A tryptophan set in a loop is the most distinctive residue of this site on DNA primase from Streptomyces. Several arginines and a leucine-proline-glycine stretch lie on the same surface, which offers a binder both positive charge and nonpolar patches.

The target sequence was: MTFAERREAVEWLASQSYDPLRVRRAWATSRSALVPGAGPCFDTIRMPAPLVRRIAGARDRTSIQAALAEHGITTAVMADGWPRVYYVLIPPGTREQREQWDVPGVERLTPTCRIPLPAPGRTELPGAHWVLPAPAGPGDLCAPDGIRRFVTG

The starting design was a helical minibinder of 91 residues: GISDKDHDKFSSQYDKVENAENAKELSKELQGLYRLYQKLLRDYPEDKKEAKKLFLIYLNHLINHAKEEKKTDPAYKKVLKKLLKIKKKVN

Co-folded model of the target and the binder:
């Protein structure tokens, strides 16, 4: 990723918040930023970590990445905790909210929910971090169908 | 090893530290995190090295955070001193 592409990605991701400068300041001080779980740049699917581990048959990062990749999920996945939860970033939209998710604990988040958005280069603990690369723009967001197939097996 | 439940408790407390809005709140929540670390040492005497390694990862990240905040907010000087003091006790 070029310097310019990284800068554009950072600006785009921060725009999920109505106050993007606050987001960039949080990242500059080594913090995740609380942003809406649904907003202008992306919506979010939240998955319980026990479910993800059960589907992957493993707990380690590499095995989780491989399981996601088997369903075409190669970007825009982050985790929080050890992990306790995984978040997948998908294209924004209200039309798909309830129809996609009939799995206990799996939820498409509303705009009033907050998620801890890590800086794009944050790939390790502590706190929220990217398990699959942060999206550099709308084209790197996950397709909801792939996530639906992953969680339903 | 340290159970998933105790890992989750520790991670939840770390989230409170990370989400602190100011130096005073961060210092308060940091004390909570340190107490949980001490509890892990008591509850998992066979895994003290693991608990120490995990806590140092969090502590080093918070030290970096406090160093950056201190550049524009002098209240983080006291927070940074507390973090470094805790790090010496862990080492």
């Amino acid at each position: 990723m070029t310097f310019a592409e990284r800068r554009e990605a950072v600006e785009w991701l921060a725009s999920q918040s109505y106050d993007p400068l606050r987001v960039r300041r949080a990242w500059a001080t080594s913090r995740s930023a609380l942003v809406p779980g649904a907003g202008p740049c992306f919506d979010t699917i939240r998955m319980p970590a026990p479910l993800v581990r059960r589907i992957a048959g493993a707990r380690d990062r590499t095995s989780i990445q491989a399981a996601l990749a088997e369903h075409g999920i190669t970007t825009a996945v982050m985790a929080d905790g050890w992990p306790r939860v995984y978040y997948v970033l998908i294209p924004p939209g209200t039309r798909e909210q309830r129809e996609q998710w009939d799995v206990p604990g799996v939820e498409r988040l509303t705009p009033t929910c907050r998620i801890p958005l890590p800086a794009p280069g944050r790939t390790e603990l502590p706190g929220a971090h990217w398990v699959l690369p942060a999206p550099a723009g709308p084209g790197d967001l996950c397709a909801p169908d792939g996530i639906r197939r992953f969680v339903t097996g | 090893g340290i159970s998933d439940k105790d890992h989750d408790k520790f991670s939840s407390q770390y989230d409170k530290v990370e989400n602190a809005e100011n130096a005073k709140e961060l210092s308060k929540e940091l004390q909570g995190l340190y107490r949980l670390y001490q509890k892990l040492l008591r509850d998992y005497p066979e895994d003290k090295k693991e608990a120490k390694k995990l806590f140092l990862i969090y502590l080093n990240h918070l030290i970096n955070h406090a160093k950056e905040e201190k550049k524009t907010d002098p209240a983080y000087k006291k927070v940074l001193k507390k973090l470094l003091k805790i790090k010496k006790k862990v080492n």

Every structure and binding outcome described here came from computation, and none was measured.

The starting binder met the target with helices 1 and 3. From helix 1, Asp4 formed a salt bridge with target Arg59, His7 lay against target Trp82, and Tyr14 covered target Pro126 and Gly127. Helix 3 ran from target Trp82 past Leu125 and Pro126 to Thr29, Ser30 and Arg31. Each variant carried a single substitution in the binder, made on the best design so far.

The Y14W variant was compared with the starting design, and its predicted binding was better. On helix 1, the larger ring kept its contact with target Pro126 but gave up Gly127. Elsewhere, hydrogen bonds appeared from binder His7 to target Trp82, binder Ser12 to target Arg84, and binder Glu18 to target Ser32. Aromatic faces stack well on proline, and the indole may also have settled the helix into a more favorable position. Y14W was carried forward.

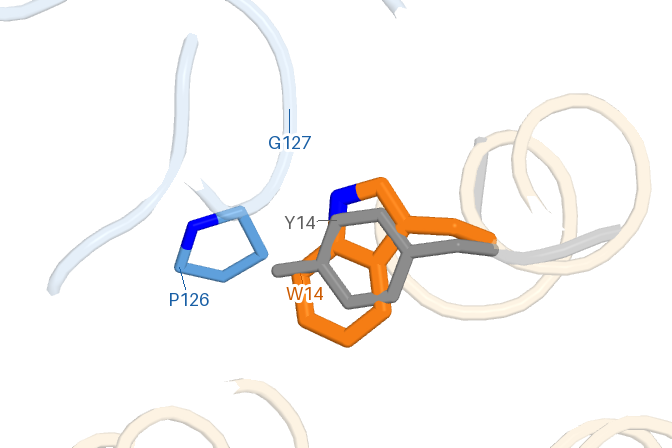
Y14W beside target Pro126 and Gly127, with the old side chain in gray, the new one in orange and the target's residues in blue. Only one of the repeated predictions is pictured each time, with dashes for its possible hydrogen bonds; the text counts only contacts that most of the models share.

For S11Y, predicted binding deteriorated sharply relative to the best design so far. The small serine on helix 1 had rested against target Arg84, and with tyrosine there the binder could not be placed reliably. The ring probably needed more room than this spot offered.

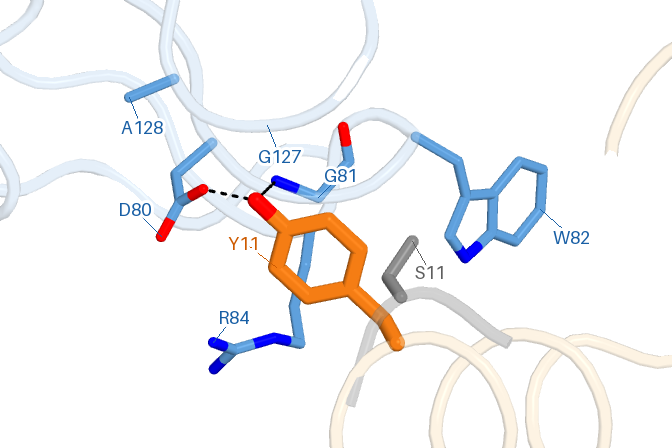
S11Y with target Asp80, Gly81, Trp82, Arg84 and Gly127.

On the prediction for H61I, binding would be much weaker. Binder His61, on helix 3, had hydrogen-bonded to the backbone of target Ser30 while touching that residue and Pro126. Isoleucine's side chain cannot form such a bond, which may be part of why no dependable complex emerged.

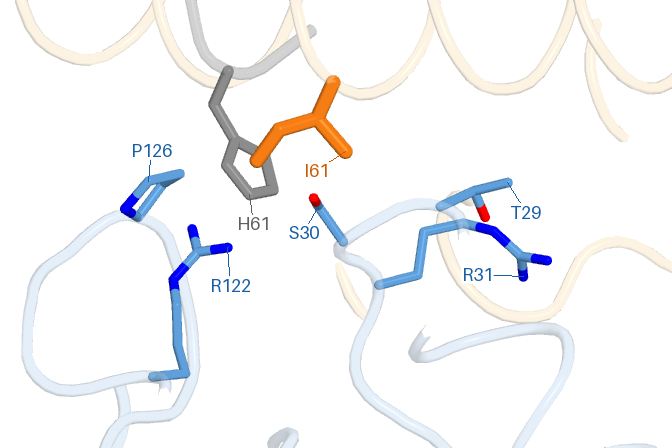
H61I among target Thr29, Ser30, Arg31, Arg122 and Pro126.

With D8E in the binder, computed binding worsened greatly. The aspartate on helix 1 had only grazed target Arg84, yet lengthening it by a methylene left the binding mode uncertain. The charge was unchanged, and so faint a contact did not explain the size of the loss.

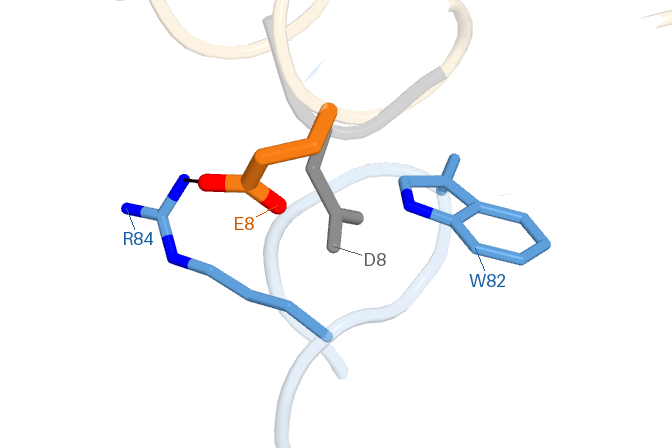
D8E near target Trp82 and Arg84.

The D4E variant showed a large predicted loss against the best design so far. Near the start of helix 1, Asp4 had formed salt bridges with target Arg53 and Arg59, whereas the glutamate version had no convincing placement. Negative charge alone was apparently not enough, and the shorter side chain may have held it at a better distance.

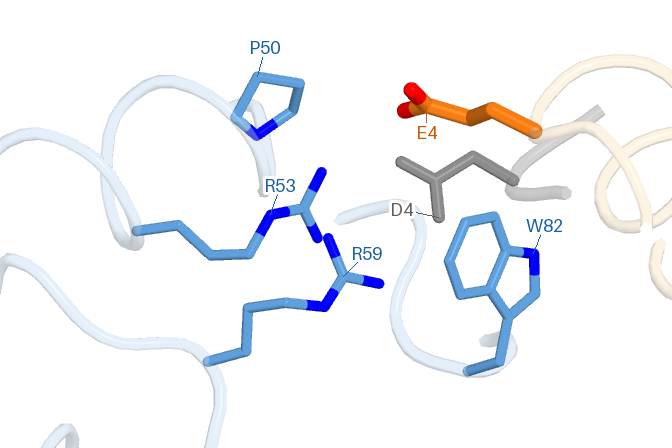
D4E with target Pro50, Arg53, Arg59 and Trp82.

Binding of the L54T variant was predicted to be far worse. Threonine on helix 3 still touched target Trp82, as leucine had, and binder Phe10 and Leu40 now reached that ring too. However, binder Asp4 lost its salt bridge with target Arg59, and the hydrogen bonds from binder His7 and Ser12 disappeared. The smaller, more polar residue seemed to rearrange the packing around the tryptophan at the expense of helix 1.

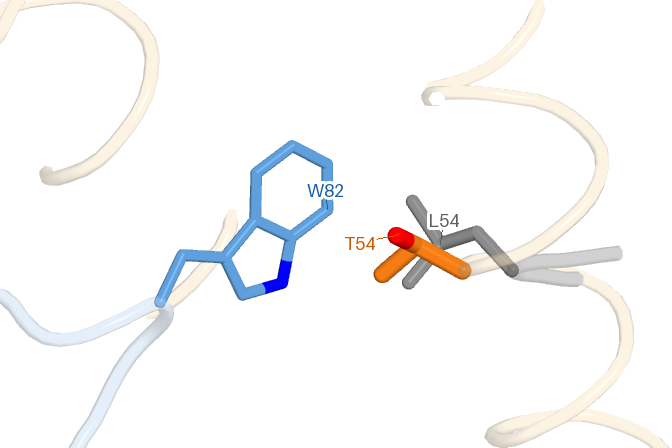
L54T beside target Trp82.

For H61Y, expected binding fell steeply, and the model found no trustworthy arrangement of the two proteins. Tyrosine kept a ring on helix 3 but carried its hydrogen-bonding group farther out. It probably could not reproduce histidine's fit between the target's Ser30 backbone and Pro126.

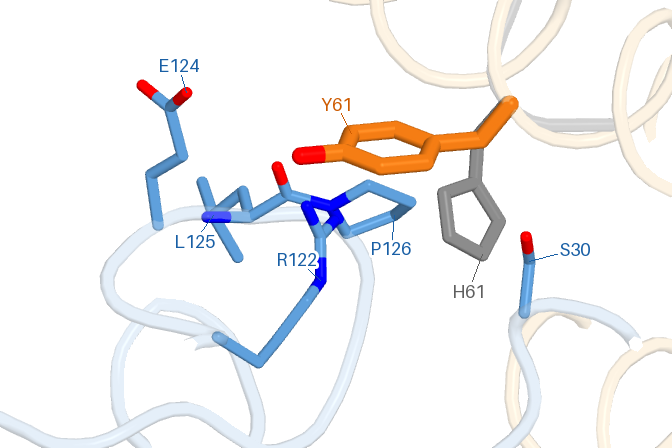
H61Y laid onto the earlier design's pose, with target Ser30, Arg122, Glu124, Leu125 and Pro126.

L36E would leave binding about the same, according to the prediction. This position lay on helix 2, and neither leucine nor glutamate made a lasting contact with the target. The added charge presumably sat too far from the target's arginines to help, and the substitution was not kept.

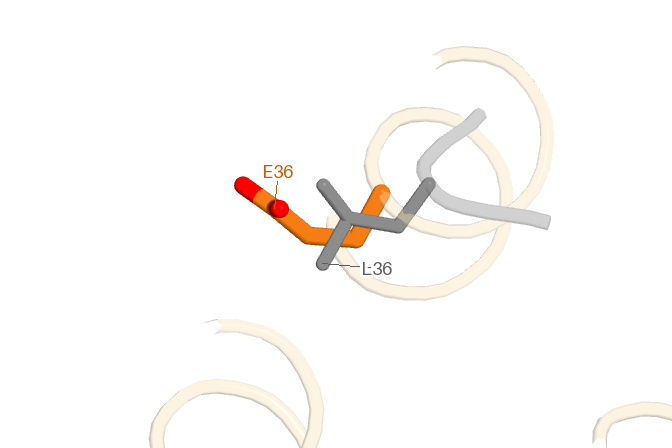
L36E, with no target residue close enough to be drawn.

The computed verdict on E69K was much poorer binding. Glu69 on helix 3 had leaned on target Thr29, and in the starting design it had also paired with target Arg31. With lysine, the complex could not be modelled with confidence. Reversing the charge near that arginine plausibly turned attraction into repulsion.

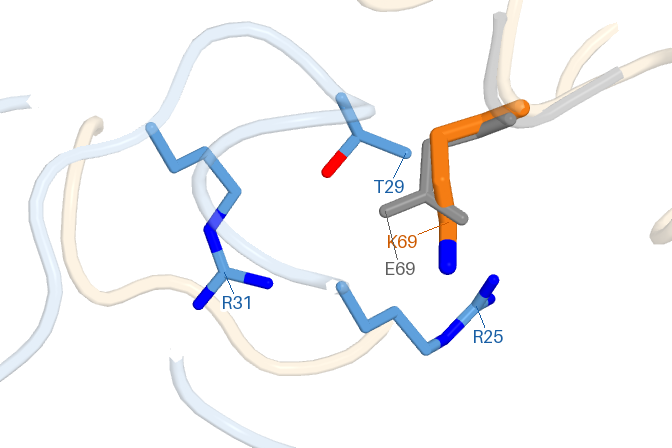
E69K laid onto the earlier design's pose, with target Arg25, Thr29 and Arg31.

For D15F, the result was a predicted loss relative to the best design so far. Asp15 on helix 1 had sat near the like charge of target Asp80, but had also formed a salt bridge with target Arg84. Phenylalanine exchanged these for contact with target Leu34. Binder Asp4 also lost its links to target Arg53 and Arg59, and binder His7 its hydrogen bond to target Trp82. Relieving the repulsion apparently did not repay the lost polar contacts.

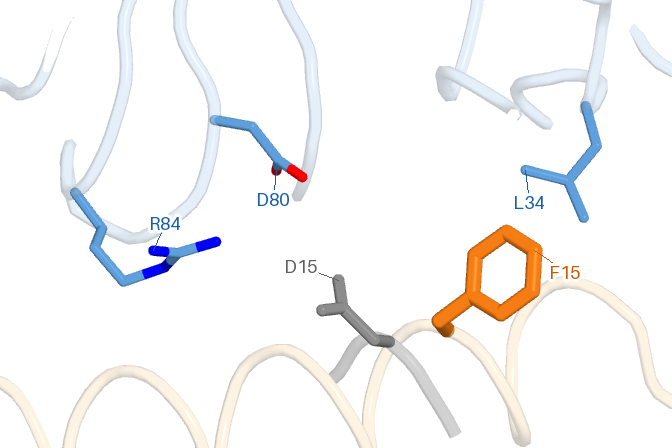
D15F with target Leu34, Asp80 and Arg84.

The H61K variant was judged far worse in predicted binding, and its position on the target was unresolved. Lysine can donate hydrogen bonds, but it is flexible and would bring positive charge near target Arg122. Taken with the isoleucine and tyrosine results, this suggested that histidine's compact, polar ring particularly suited the space by target Ser30 and Pro126.

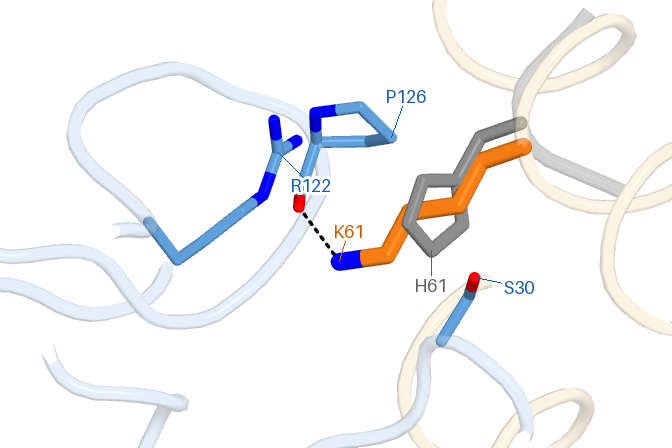
H61K near target Ser30, Arg122 and Pro126.

For Y58V, modelled binding dropped markedly. Tyr58 on helix 3 had lain against target Pro126, and the valine variant gave no reliable bound structure. A short, branched side chain probably could not replace the broad surface that the ring presented to the proline.

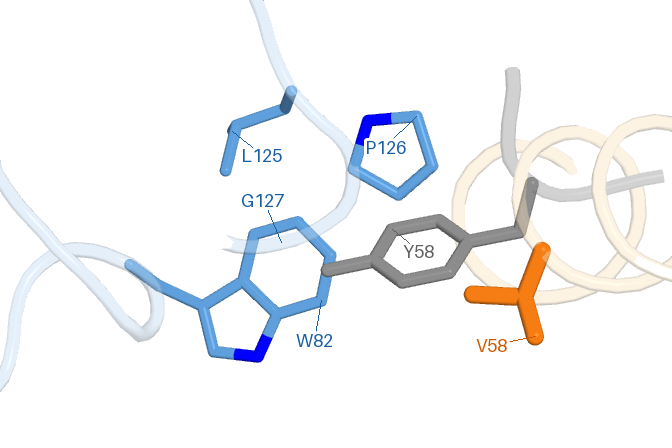
Y58V with target Trp82, Leu125, Pro126 and Gly127.

On the prediction for H65R, binding would be much stronger. His65 on helix 3 had hydrogen-bonded to the backbone of target Thr29 and touched target Arg31. Arginine gave up that bond and lay against Arg31 despite their like charges, while binder Glu69 regained its salt bridge with the same target residue. Arginines can stack when a nearby carboxylate offsets their charge, which may have happened here. H65R joined Y14W in the best design so far.

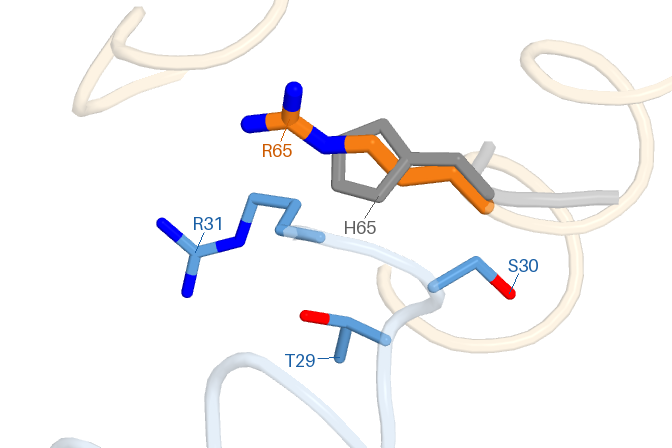
H65R beside target Thr29, Ser30 and Arg31.

With H7Q, computed binding held roughly steady. Glutamine on helix 1 rested against target Trp82 just as histidine did, suggesting that this contact did not require a ring. Histidine was retained.

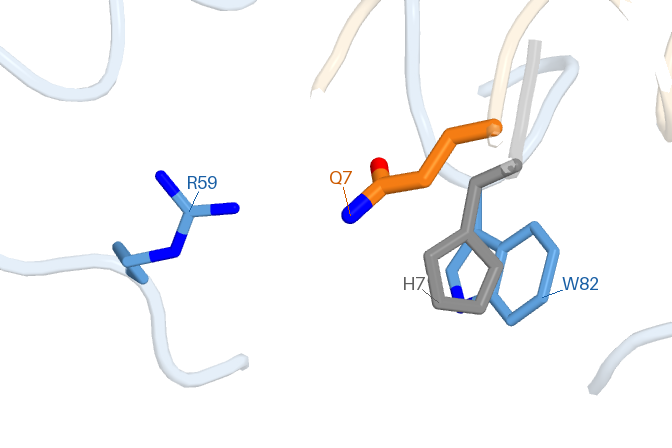
H7Q with target Arg59 and Trp82.

The I57A variant came out below the best design so far in predicted binding. Ile57 on helix 3 had made a hydrophobic contact with target Leu125, whereas alanine only brushed target Pro126. Binder His61 picked up a contact with target Arg122, but this apparently did not compensate for leaving the leucine uncovered.

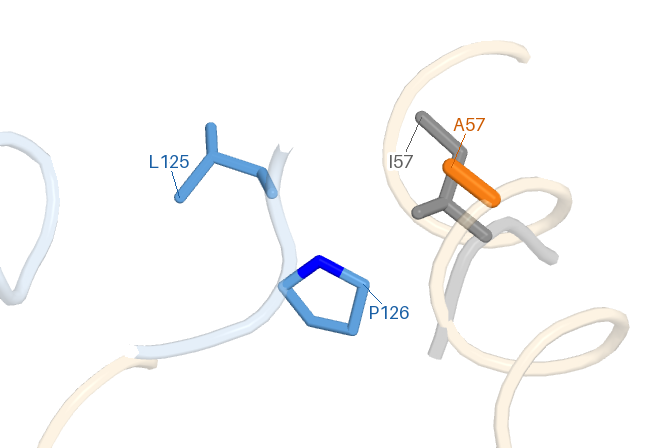
I57A near target Leu125 and Pro126.

Binding of the Y58M variant was predicted to be worse. Methionine still reached target Pro126, but the salt bridge from binder Asp4 to target Arg59 and the hydrogen bond from binder Ser12 to target Arg84 were lost. Together with the valine result, this suggested that a long nonpolar chain could partly stand in for tyrosine, while the flat ring supported the interface better.

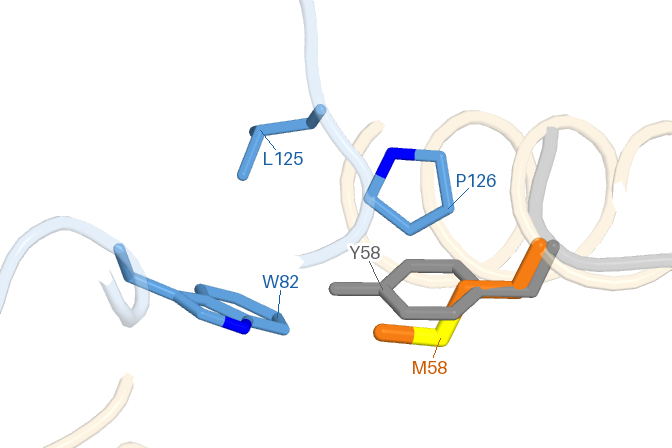
Y58M with target Trp82, Leu125 and Pro126.

For R65T, expected binding declined. Threonine removed the like-charge pairing with target Arg31, restored the hydrogen bond to the target's Thr29 backbone, and touched both residues. Since histidine had also made that bond and also trailed arginine, the long side chain lying along Arg31 seemed to be worth more.

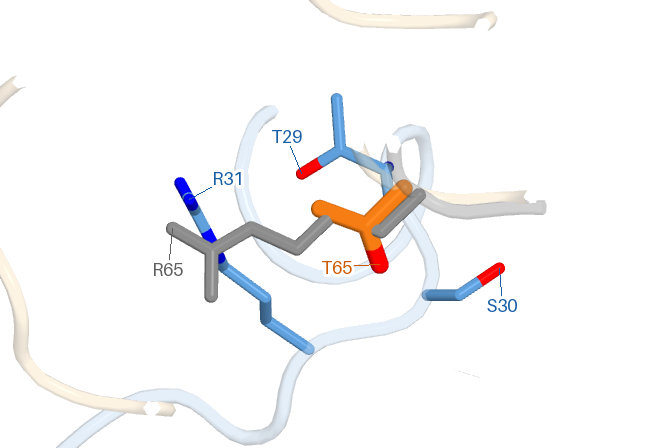
R65T beside target Thr29, Ser30 and Arg31.

E69Y would make binding much weaker, on this prediction. Tyrosine kept the contact with target Thr29 but could not form glutamate's salt bridge with target Arg31, and binder His61 no longer packed against target Ser30. As with lysine, the likely problem was removing the acid from an arginine-rich spot, which now included binder Arg65.

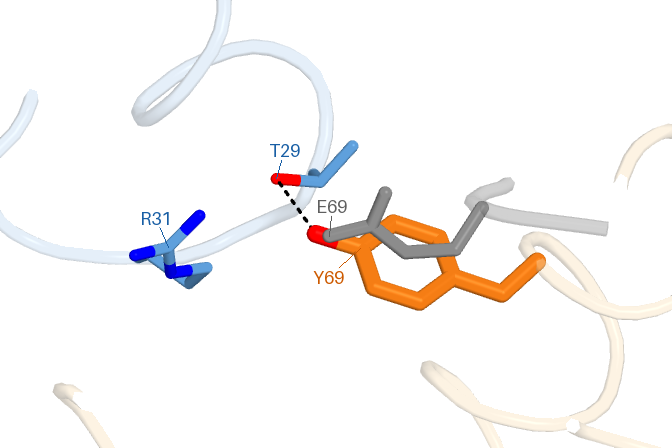
E69Y with target Thr29 and Arg31.

The best design overall was Y14W+H65R. It had a confidently modelled interface and was predicted to bind far better than the starting design.

Its sequence was: GISDKDHDKFSSQWDKVENAENAKELSKELQGLYRLYQKLLRDYPEDKKEAKKLFLIYLNHLINRAKEEKKTDPAYKKVLKKLLKIKKKVN

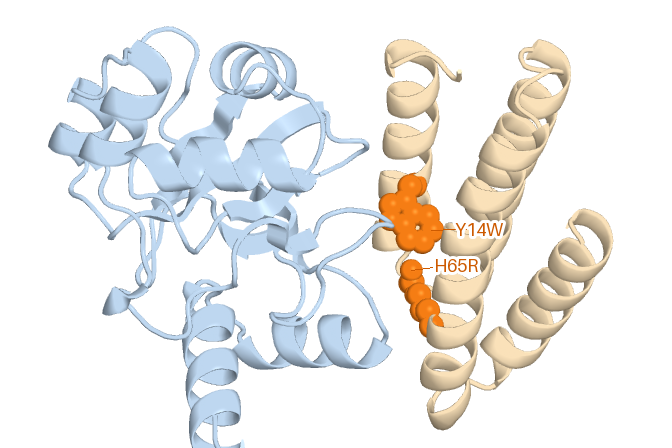
The whole final complex, with the target in pale blue, the binder in pale orange and the side chains changed by Y14W+H65R as orange spheres.

The predictions favored a binder that covered the target's nonpolar loop with large side chains: tryptophan at binder position 14 and tyrosine at 58 against Pro126, and isoleucine at 57 against Leu125. They favored histidine at 61 for the backbone of target Ser30, and arginine at 65 with glutamate at 69 around target Arg31. On helix 1, they favored aspartate at 4 for target Arg53 and Arg59, and at 15 for target Arg84, which also hydrogen-bonded to binder Ser12. Near target Trp82, leucine was preferred to threonine at binder position 54, although it was not among the final design's contacts.

The changes to avoid, by these predictions, were lengthening binder Asp4 or Asp8, adding bulk at Ser11, shrinking Leu54, Ile57 or Tyr58, replacing His61, and removing the acid at 15 or 69. Position 7 tolerated glutamine and position 36 glutamate, without a predicted gain. Nearby like charges were a poor reason to change a residue, since the substitutions that removed them at binder positions 15 and 65 each lowered predicted binding.